# A nanobody against a bacterial MmcQ/YjbR family protein

The starting design is a nanobody that rests its three binding loops, the CDRs, against a bacterial DNA-binding protein of the MmcQ/YjbR family. Every structure and outcome here comes from prediction, and no binding was measured.

Target: MKKPIAFSFVLDELFSIHPTVKPMFGCHAIYHGEKIVLITRNKPEHAYDNGVWVATTPEHHDSLKSEFPSLRSINLFGSKETAWQNIPAEADDFEEAVLKACAHICKGDKRIGKIPKAKKRKKS

Starting nanobody: QVQLVESGGGLVQAGGSLRLSCAVSGRTFRIILVGWFRQAPGKEREFVAGIFWSGGLTYVADSAKGRFTISRDNAKNSVYLQMDSLKPEDTALYYCAASDDEPLDEEDLESWMSYWGQGTQVTVSS

Backbone model:
């Protein structure tokens, strides 16, 4: 039995880009083509990282933070700099911020989206 | 840049226990996840258990749930797989592996591993 997708309303908001979903350790990665755009997480353990993770890069953190004040880095991966900025599930503006992020994704915001790092050419 | 060395394999009777160790060295700050995989003769390699290097969250495959425990000793930069209630079907070559990227595709976890040990044999007799 598949686990329910946390905050699944994001899929409705992203309908126009035909998103695909892949499971990852009890979370769900949401793709636009080859790019991961969001991860949704709502688990009892390590709840600090629950929310909707926006795929981005460090050079875009400041501009995204100005539009999404509740964004914060992920603790699950430690102090390692990652591509993720979380809209926390506990944020007062959570739903509003997530809907706004989805709108940005649908408009093709180039700050959002990451093609997973290739580790080896195992598929070829 | 990262080296993984497994130890602790051997021959054990069914119902017994064994503890595998994976010594992790090199640029360990790059590591996000360390996991154990196993490959029985004639079968595909399969995930057994994993632990996030930071925070210590663990995942155990259904076939090993309740019997195997993965842990980390920060002082020794080592990851352990405690295997209890062993069955003959647990016989396999066990590999330690590590990822330096976010393992975002659970269905293809093996492809996310950047570093592999050489393996340690576990044989469970009936």

Numbering runs sequentially along each chain, without an antibody scheme. The nanobody's Leu33, Phe52, Tyr59, Pro103 and Leu109 gather around target Phe25. CDR2 also reaches target Leu76 and Phe77, while CDR3 forms salt bridges with target Lys22 and Lys114. Each step makes substitutions in the parent, the best nanobody so far, and is compared with it.

## Across the three loops

What does Leu33→Lys/Asp101→His/Ser114→Gly do? It underperforms in silico, and no reliable pose emerges. In the parent, Leu33 touches target Phe25 and Asp101 lies against target Lys117. Putting a charge beside an aromatic ring and removing an acid near a lysine could both be costly, but their effects cannot be separated.

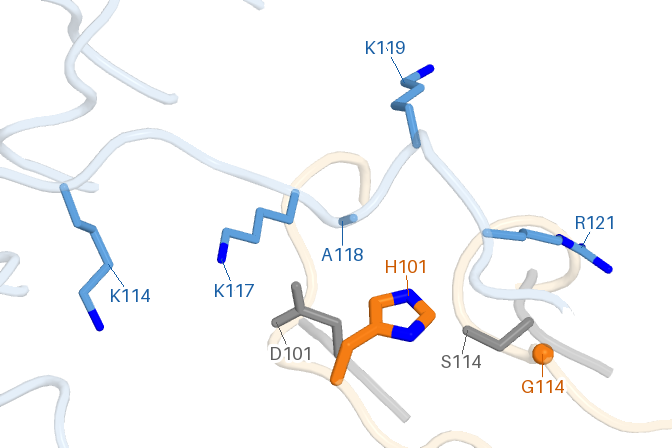
Asp101→His/Ser114→Gly near target Lys114, Lys117 and Lys119, with old side chains gray, new ones orange and target residues blue. Throughout, dashed lines are the polar contacts of just the one model drawn; the description keeps to bonds found in a majority of the models.

How does Gly55→Thr/Trp112→Gln fare? The modelled interface improves, and this pair becomes the parent. In CDR2, Thr55 leans on target Leu76, where glycine made no lasting contact. In CDR3, Gln112 gives up the tryptophan's contacts with target Pro116 and Lys119. The added packing may explain the gain, though neither substitution is tested alone.

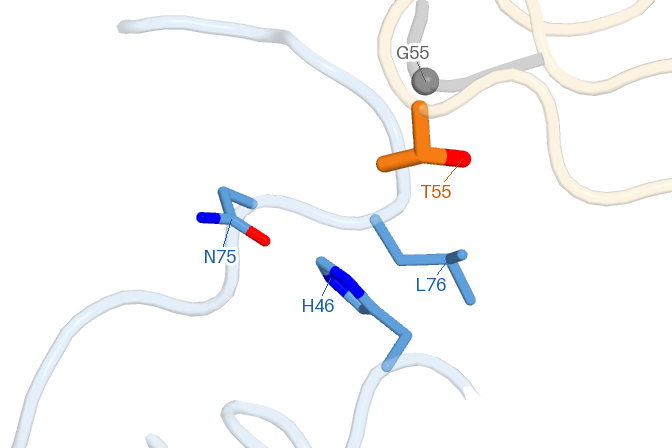
Gly55→Thr beside target His46, Asn75 and Leu76.

And Ile32→Trp/Pro103→Trp/Glu106→His? Together they are predicted to weaken binding. The pose shifts: Trp32 spreads from target Phe77 to Lys80 and Thr82, and Trp103 exchanges target Phe25 and Phe77 for Ala55, Trp84 and Lys114. His106 lacks the glutamate's hydrogen bond to the backbone of target Phe25. Any of the three could be responsible.

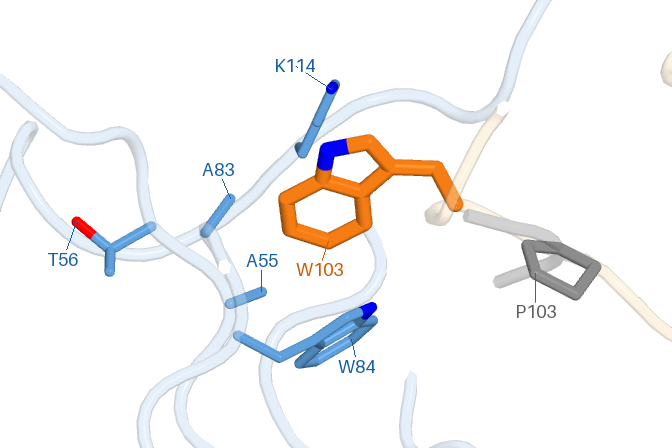
Pro103→Trp near target Ala55, Trp84 and Lys114, with the old binder laid onto the new pose.

Does Ser54→Leu/Met113→Trp make a difference? The prediction stays about level, so the parent remains. Both original residues only graze the target, whereas Leu54 meets target Gly78 and Trp113 reaches target Phe25. As the pose shifts, however, the nanobody's Phe52 and Leu109 leave Phe25, perhaps cancelling the gains.

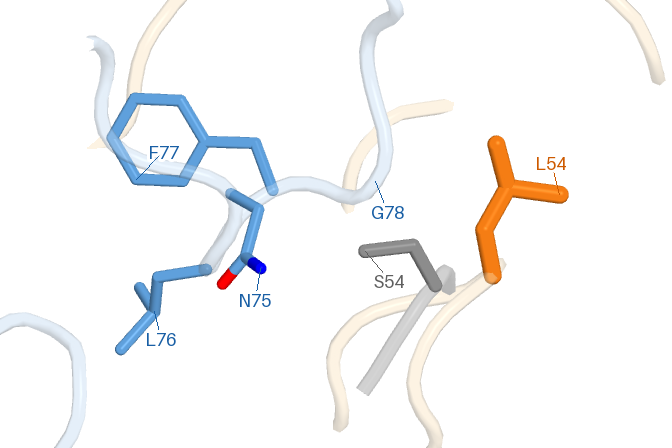
Ser54→Leu beside target Asn75, Leu76, Phe77 and Gly78.

## CDR2 and its neighbours

What happens with the smaller side chains of Ile32→Val/Tyr59→Ser? The modelled interface deteriorates. Val32 still touches target Phe77 and Ser59 still touches target Phe25, while the nanobody's Glu106 stops packing against target Pro23. Smaller residues probably bury less of these rings, even when the contacts survive.

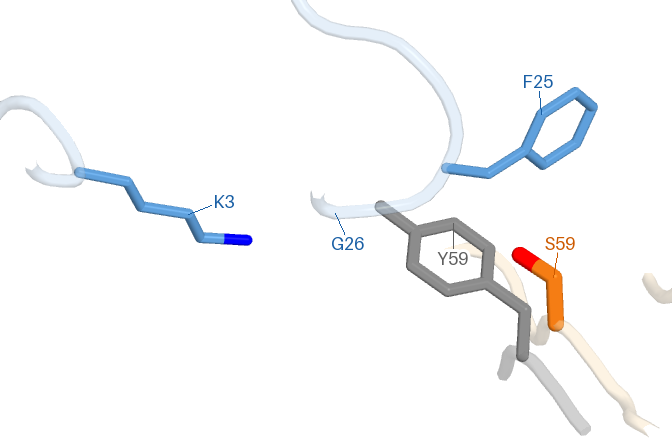
Tyr59→Ser near target Lys3, Phe25 and Gly26.

Where does Tyr59→Val/Glu102→His lead? It underperforms badly in silico, with no dependable pose to inspect. The parent's Tyr59 covers target Phe25. Its Glu102, in CDR3, packs against target Phe77 and Trp84, hydrogen-bonds to Trp84 and pairs with target Lys114. Disturbing both patches at once may be too much.

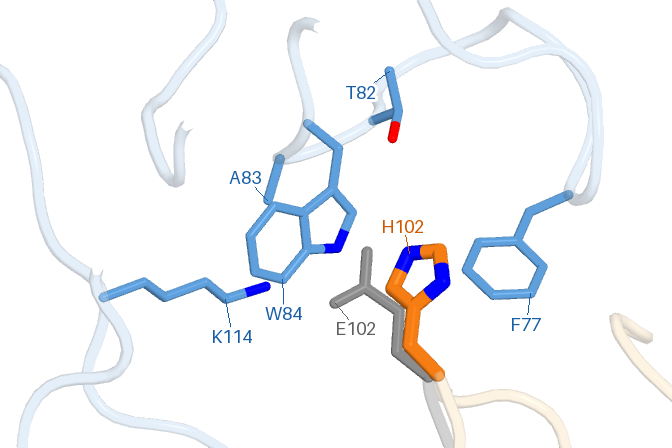
Glu102→His near target Phe77, Trp84 and Lys114.

What about Leu57→Met alone? This conservative substitution is predicted to weaken binding. Methionine meets the same target residues as leucine: Glu45, His46 and Leu76. Elsewhere, the nanobody's Thr55 gains a hydrogen bond to the Leu76 backbone and its Leu104 leaves target Met24. These contacts offer no clear explanation, though branched leucine may fit better than a more flexible chain.

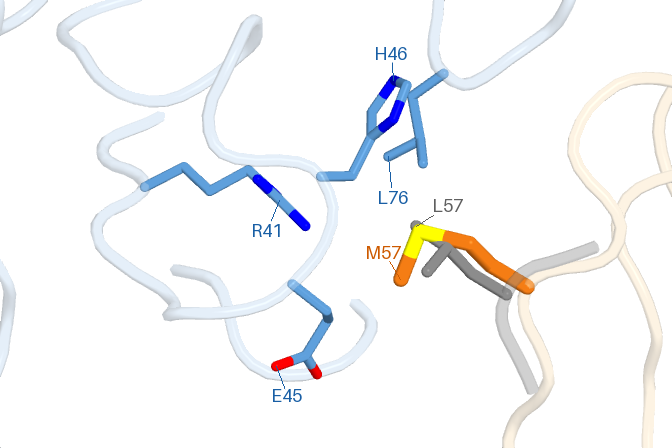
Leu57→Met among target Arg41, Glu45, His46 and Leu76.

How does the interface respond to Tyr59→His/Glu102→Leu/Leu109→Arg? It deteriorates in the model, and the pose moves. His59 and Arg109 stay on target Phe25, making its surroundings more polar. Leu102 keeps target Phe77 but loses Trp84 and Lys114, and the nanobody's Asp101 takes over that salt bridge. Glu106 also loses its hydrogen bond to the target backbone, so there are several possible causes.

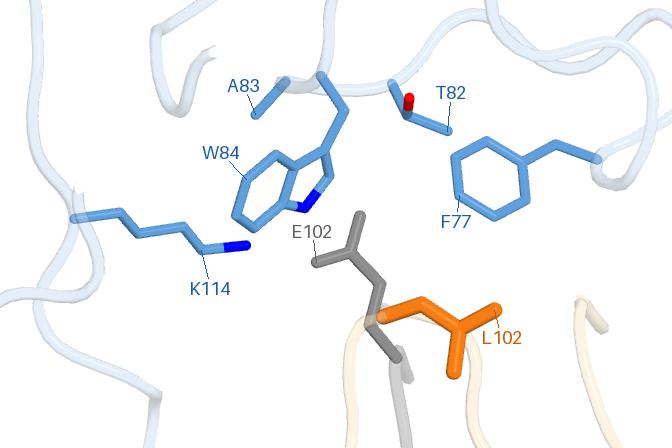
Glu102→Leu near target Phe77, Trp84 and Lys114.

What comes of Thr55→Phe/Tyr59→Val? The pair underperforms the parent in silico. Phe55 extends from target Leu76 to His46 and Asn75, and Val59 remains on target Phe25, but the nanobody's Glu102 loses its salt bridge. Every replacement of Tyr59 has now accompanied a decline, which suggests its ring is useful, although it never changes alone.

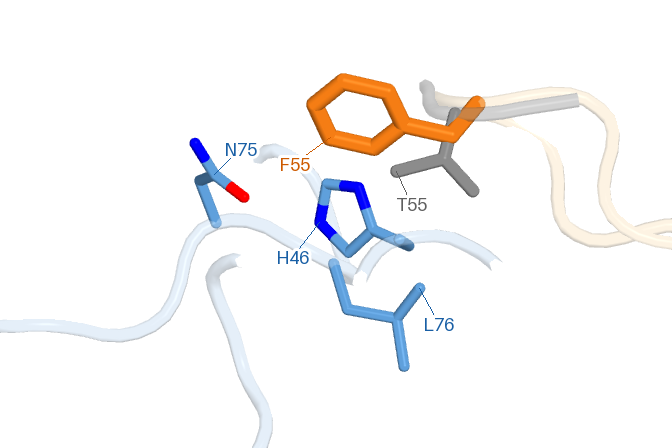
Thr55→Phe beside target His46, Asn75 and Leu76.

## Position 103 and the CDR2 turn

What does Pro103→Phe do by itself? It is predicted to strengthen binding greatly and is carried forward. In a shifted pose, the ring leaves proline's partners, target Phe25 and Phe77, and settles among target Ala55, Ala83, Trp84 and Lys114. Neighbouring Glu102 trades its salt bridge and Trp84 contacts for packing on target Thr82 and Ala83 and a hydrogen bond to the Ala83 backbone.

The ring probably fills a hydrophobic pocket lined by tryptophan and the lysine's carbon chain. Trp103 reached the same area earlier, so either it is too large or its companion substitutions masked a benefit.

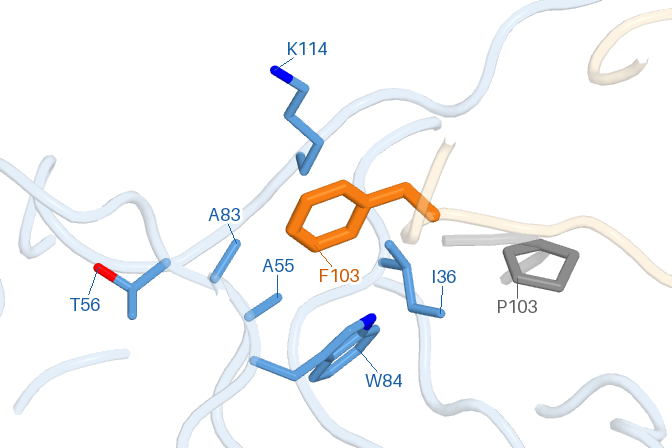
Pro103→Phe among target Ala55, Ala83, Trp84 and Lys114, with the old binder laid onto the new pose.

Does Ser54→Ala matter? Predicted binding is essentially unchanged, and serine stays. Its hydrogen bonds to the backbone of target Phe77 and Gly78 give way to simple packing against Phe77. They may contribute little overall, since water competes for such bonds.

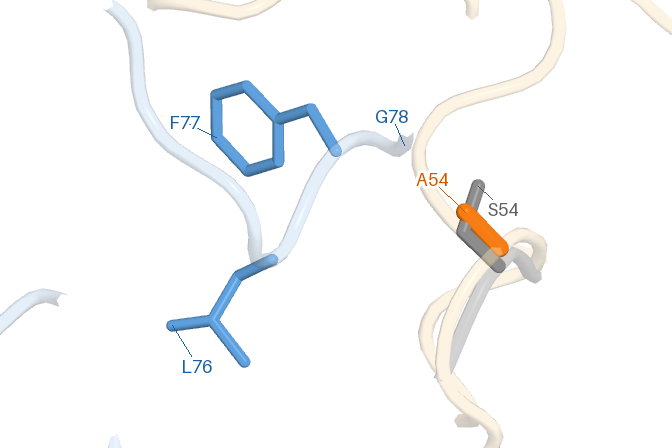
Ser54→Ala beside target Leu76, Phe77 and Gly78.

And Gly56→Asn, in the same turn? The modelled interface neither improves nor deteriorates appreciably, so glycine is retained. Neither residue holds a contact with the target, which probably explains the indifference.

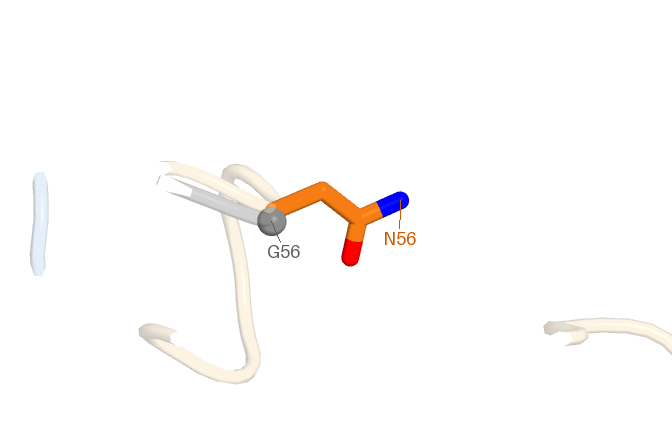
Gly56→Asn, with no target residue close enough to be drawn.

What follows from Phe103→Ile? Predicted binding weakens sharply. Isoleucine keeps target Lys114 but loses Ala55, Ala83 and Trp84, touching target Ile36 and Pro116 instead. The nanobody's Glu102 and Gln112 also lose hydrogen bonds to the target backbone. Hydrophobicity alone seems insufficient here: the pocket appears to need the reach and flat face of a ring.

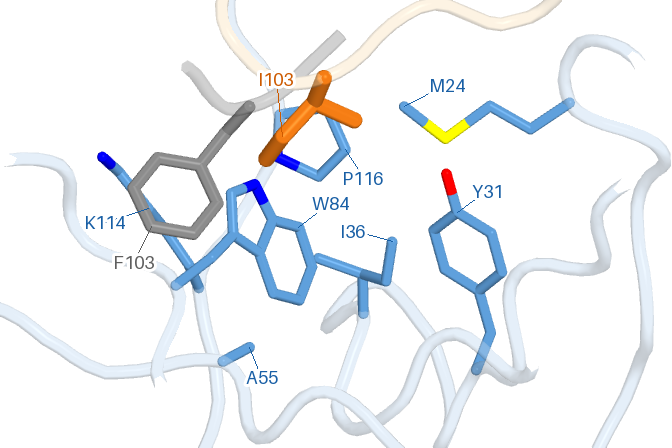
Phe103→Ile near target Ile36, Ala55, Trp84, Lys114 and Pro116.

## Around target Phe25

How does Phe52→Tyr/Leu104→Phe/Ser111→Lys compare? It outperforms the parent in silico and replaces it. Tyr52 keeps target Phe25 and Phe77 and adds Leu76, while Phe104 covers target Met24 as well as Phe25. Lys111 retains target Ala118 but loses the serine's contact with Lys117 and its hydrogen bond to the Lys119 backbone. The nanobody's Leu33 and framework Phe47 also close on Phe25. Fuller burial of that ring is a plausible reason, though no single substitution can take the credit.

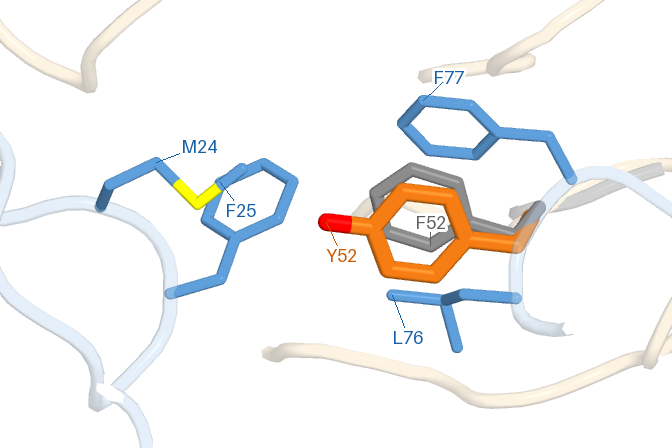
Phe52→Tyr among target Met24, Phe25, Leu76 and Phe77.

What is the effect of Tyr52→Val/Glu106→Met? The modelled interface deteriorates severely. Val52 only brushes target Leu76, abandoning Phe25 and Phe77. Met106 still lies against target Met24 and Phe25 but loses the hydrogen bonds to the backbone of Pro23 and Phe25. Both the lost packing and the lost polar anchor could contribute.

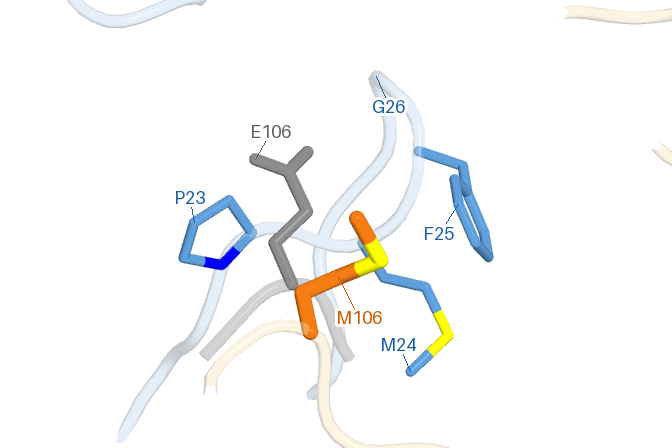
Glu106→Met beside target Pro23, Met24, Phe25 and Gly26.

What if the pairing is Tyr52→Val/Met113→Tyr? This underperforms by a wide margin in silico. Position 113 has no stable target contact before or after, while Val52 hardly reaches target Leu76 and Phe77. As in the previous step, the nanobody's Phe47 leaves target Phe25 and its Leu57 leaves target Glu45. The shared pattern points to the missing ring at 52 as the likely cause.

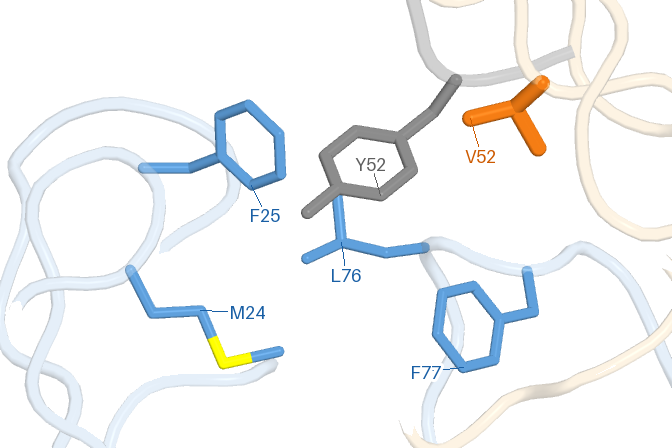
Tyr52→Val near target Met24, Phe25, Leu76 and Phe77.

## The interface as a whole

The best design carries Phe52→Tyr/Gly55→Thr/Pro103→Phe/Leu104→Phe/Ser111→Lys/Trp112→Gln. It far outperforms the starting nanobody in silico, with a confidently modelled interface.

Its sequence: QVQLVESGGGLVQAGGSLRLSCAVSGRTFRIILVGWFRQAPGKEREFVAGIYWSTGLTYVADSAKGRFTISRDNAKNSVYLQMDSLKPEDTALYYCAASDDEFFDEEDLEKQMSYWGQGTQVTVSS

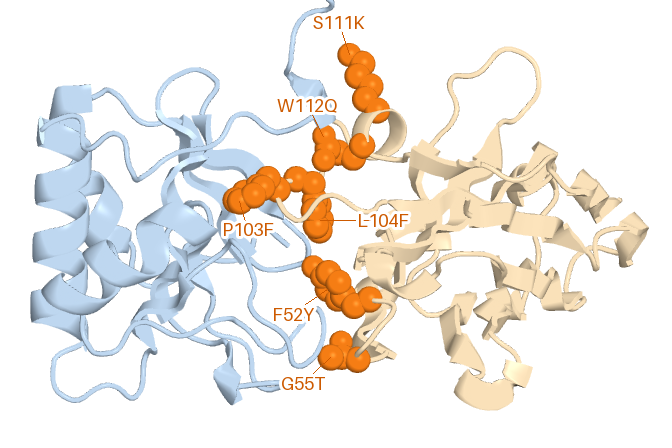
The whole complex, with the target pale blue, the binder pale orange and side chains that differ from the start as orange spheres.

What does this target want from a binder? The predictions most clearly favor phenylalanine at binder position 103, in the pocket beside target Trp84 and Lys114, and an aromatic ring at 52, spanning target Phe25 and Phe77. Leucine is preferred to methionine at 57. With less direct evidence, they favor surrounding target Phe25 with the binder's Leu33, Tyr59, Phe104 and Leu109, and placing Thr55 against target Leu76.

Polar contacts complete the modelled interface. The binder's Glu102 and Glu106 hydrogen-bond to the target backbone, while its Asp105, Glu107 and Asp108 form salt bridges in the region of target Lys22 and Lys119. Binder positions 54 and 56 tolerate the modest changes tried.

The predictions argue against short, branched side chains at 52 and 103 and, more tentatively, against replacing Tyr59, adding positive charge beside target Phe25 or removing the glutamates at 102 and 106. Bulk that merely adds contacts brings no dependable gain.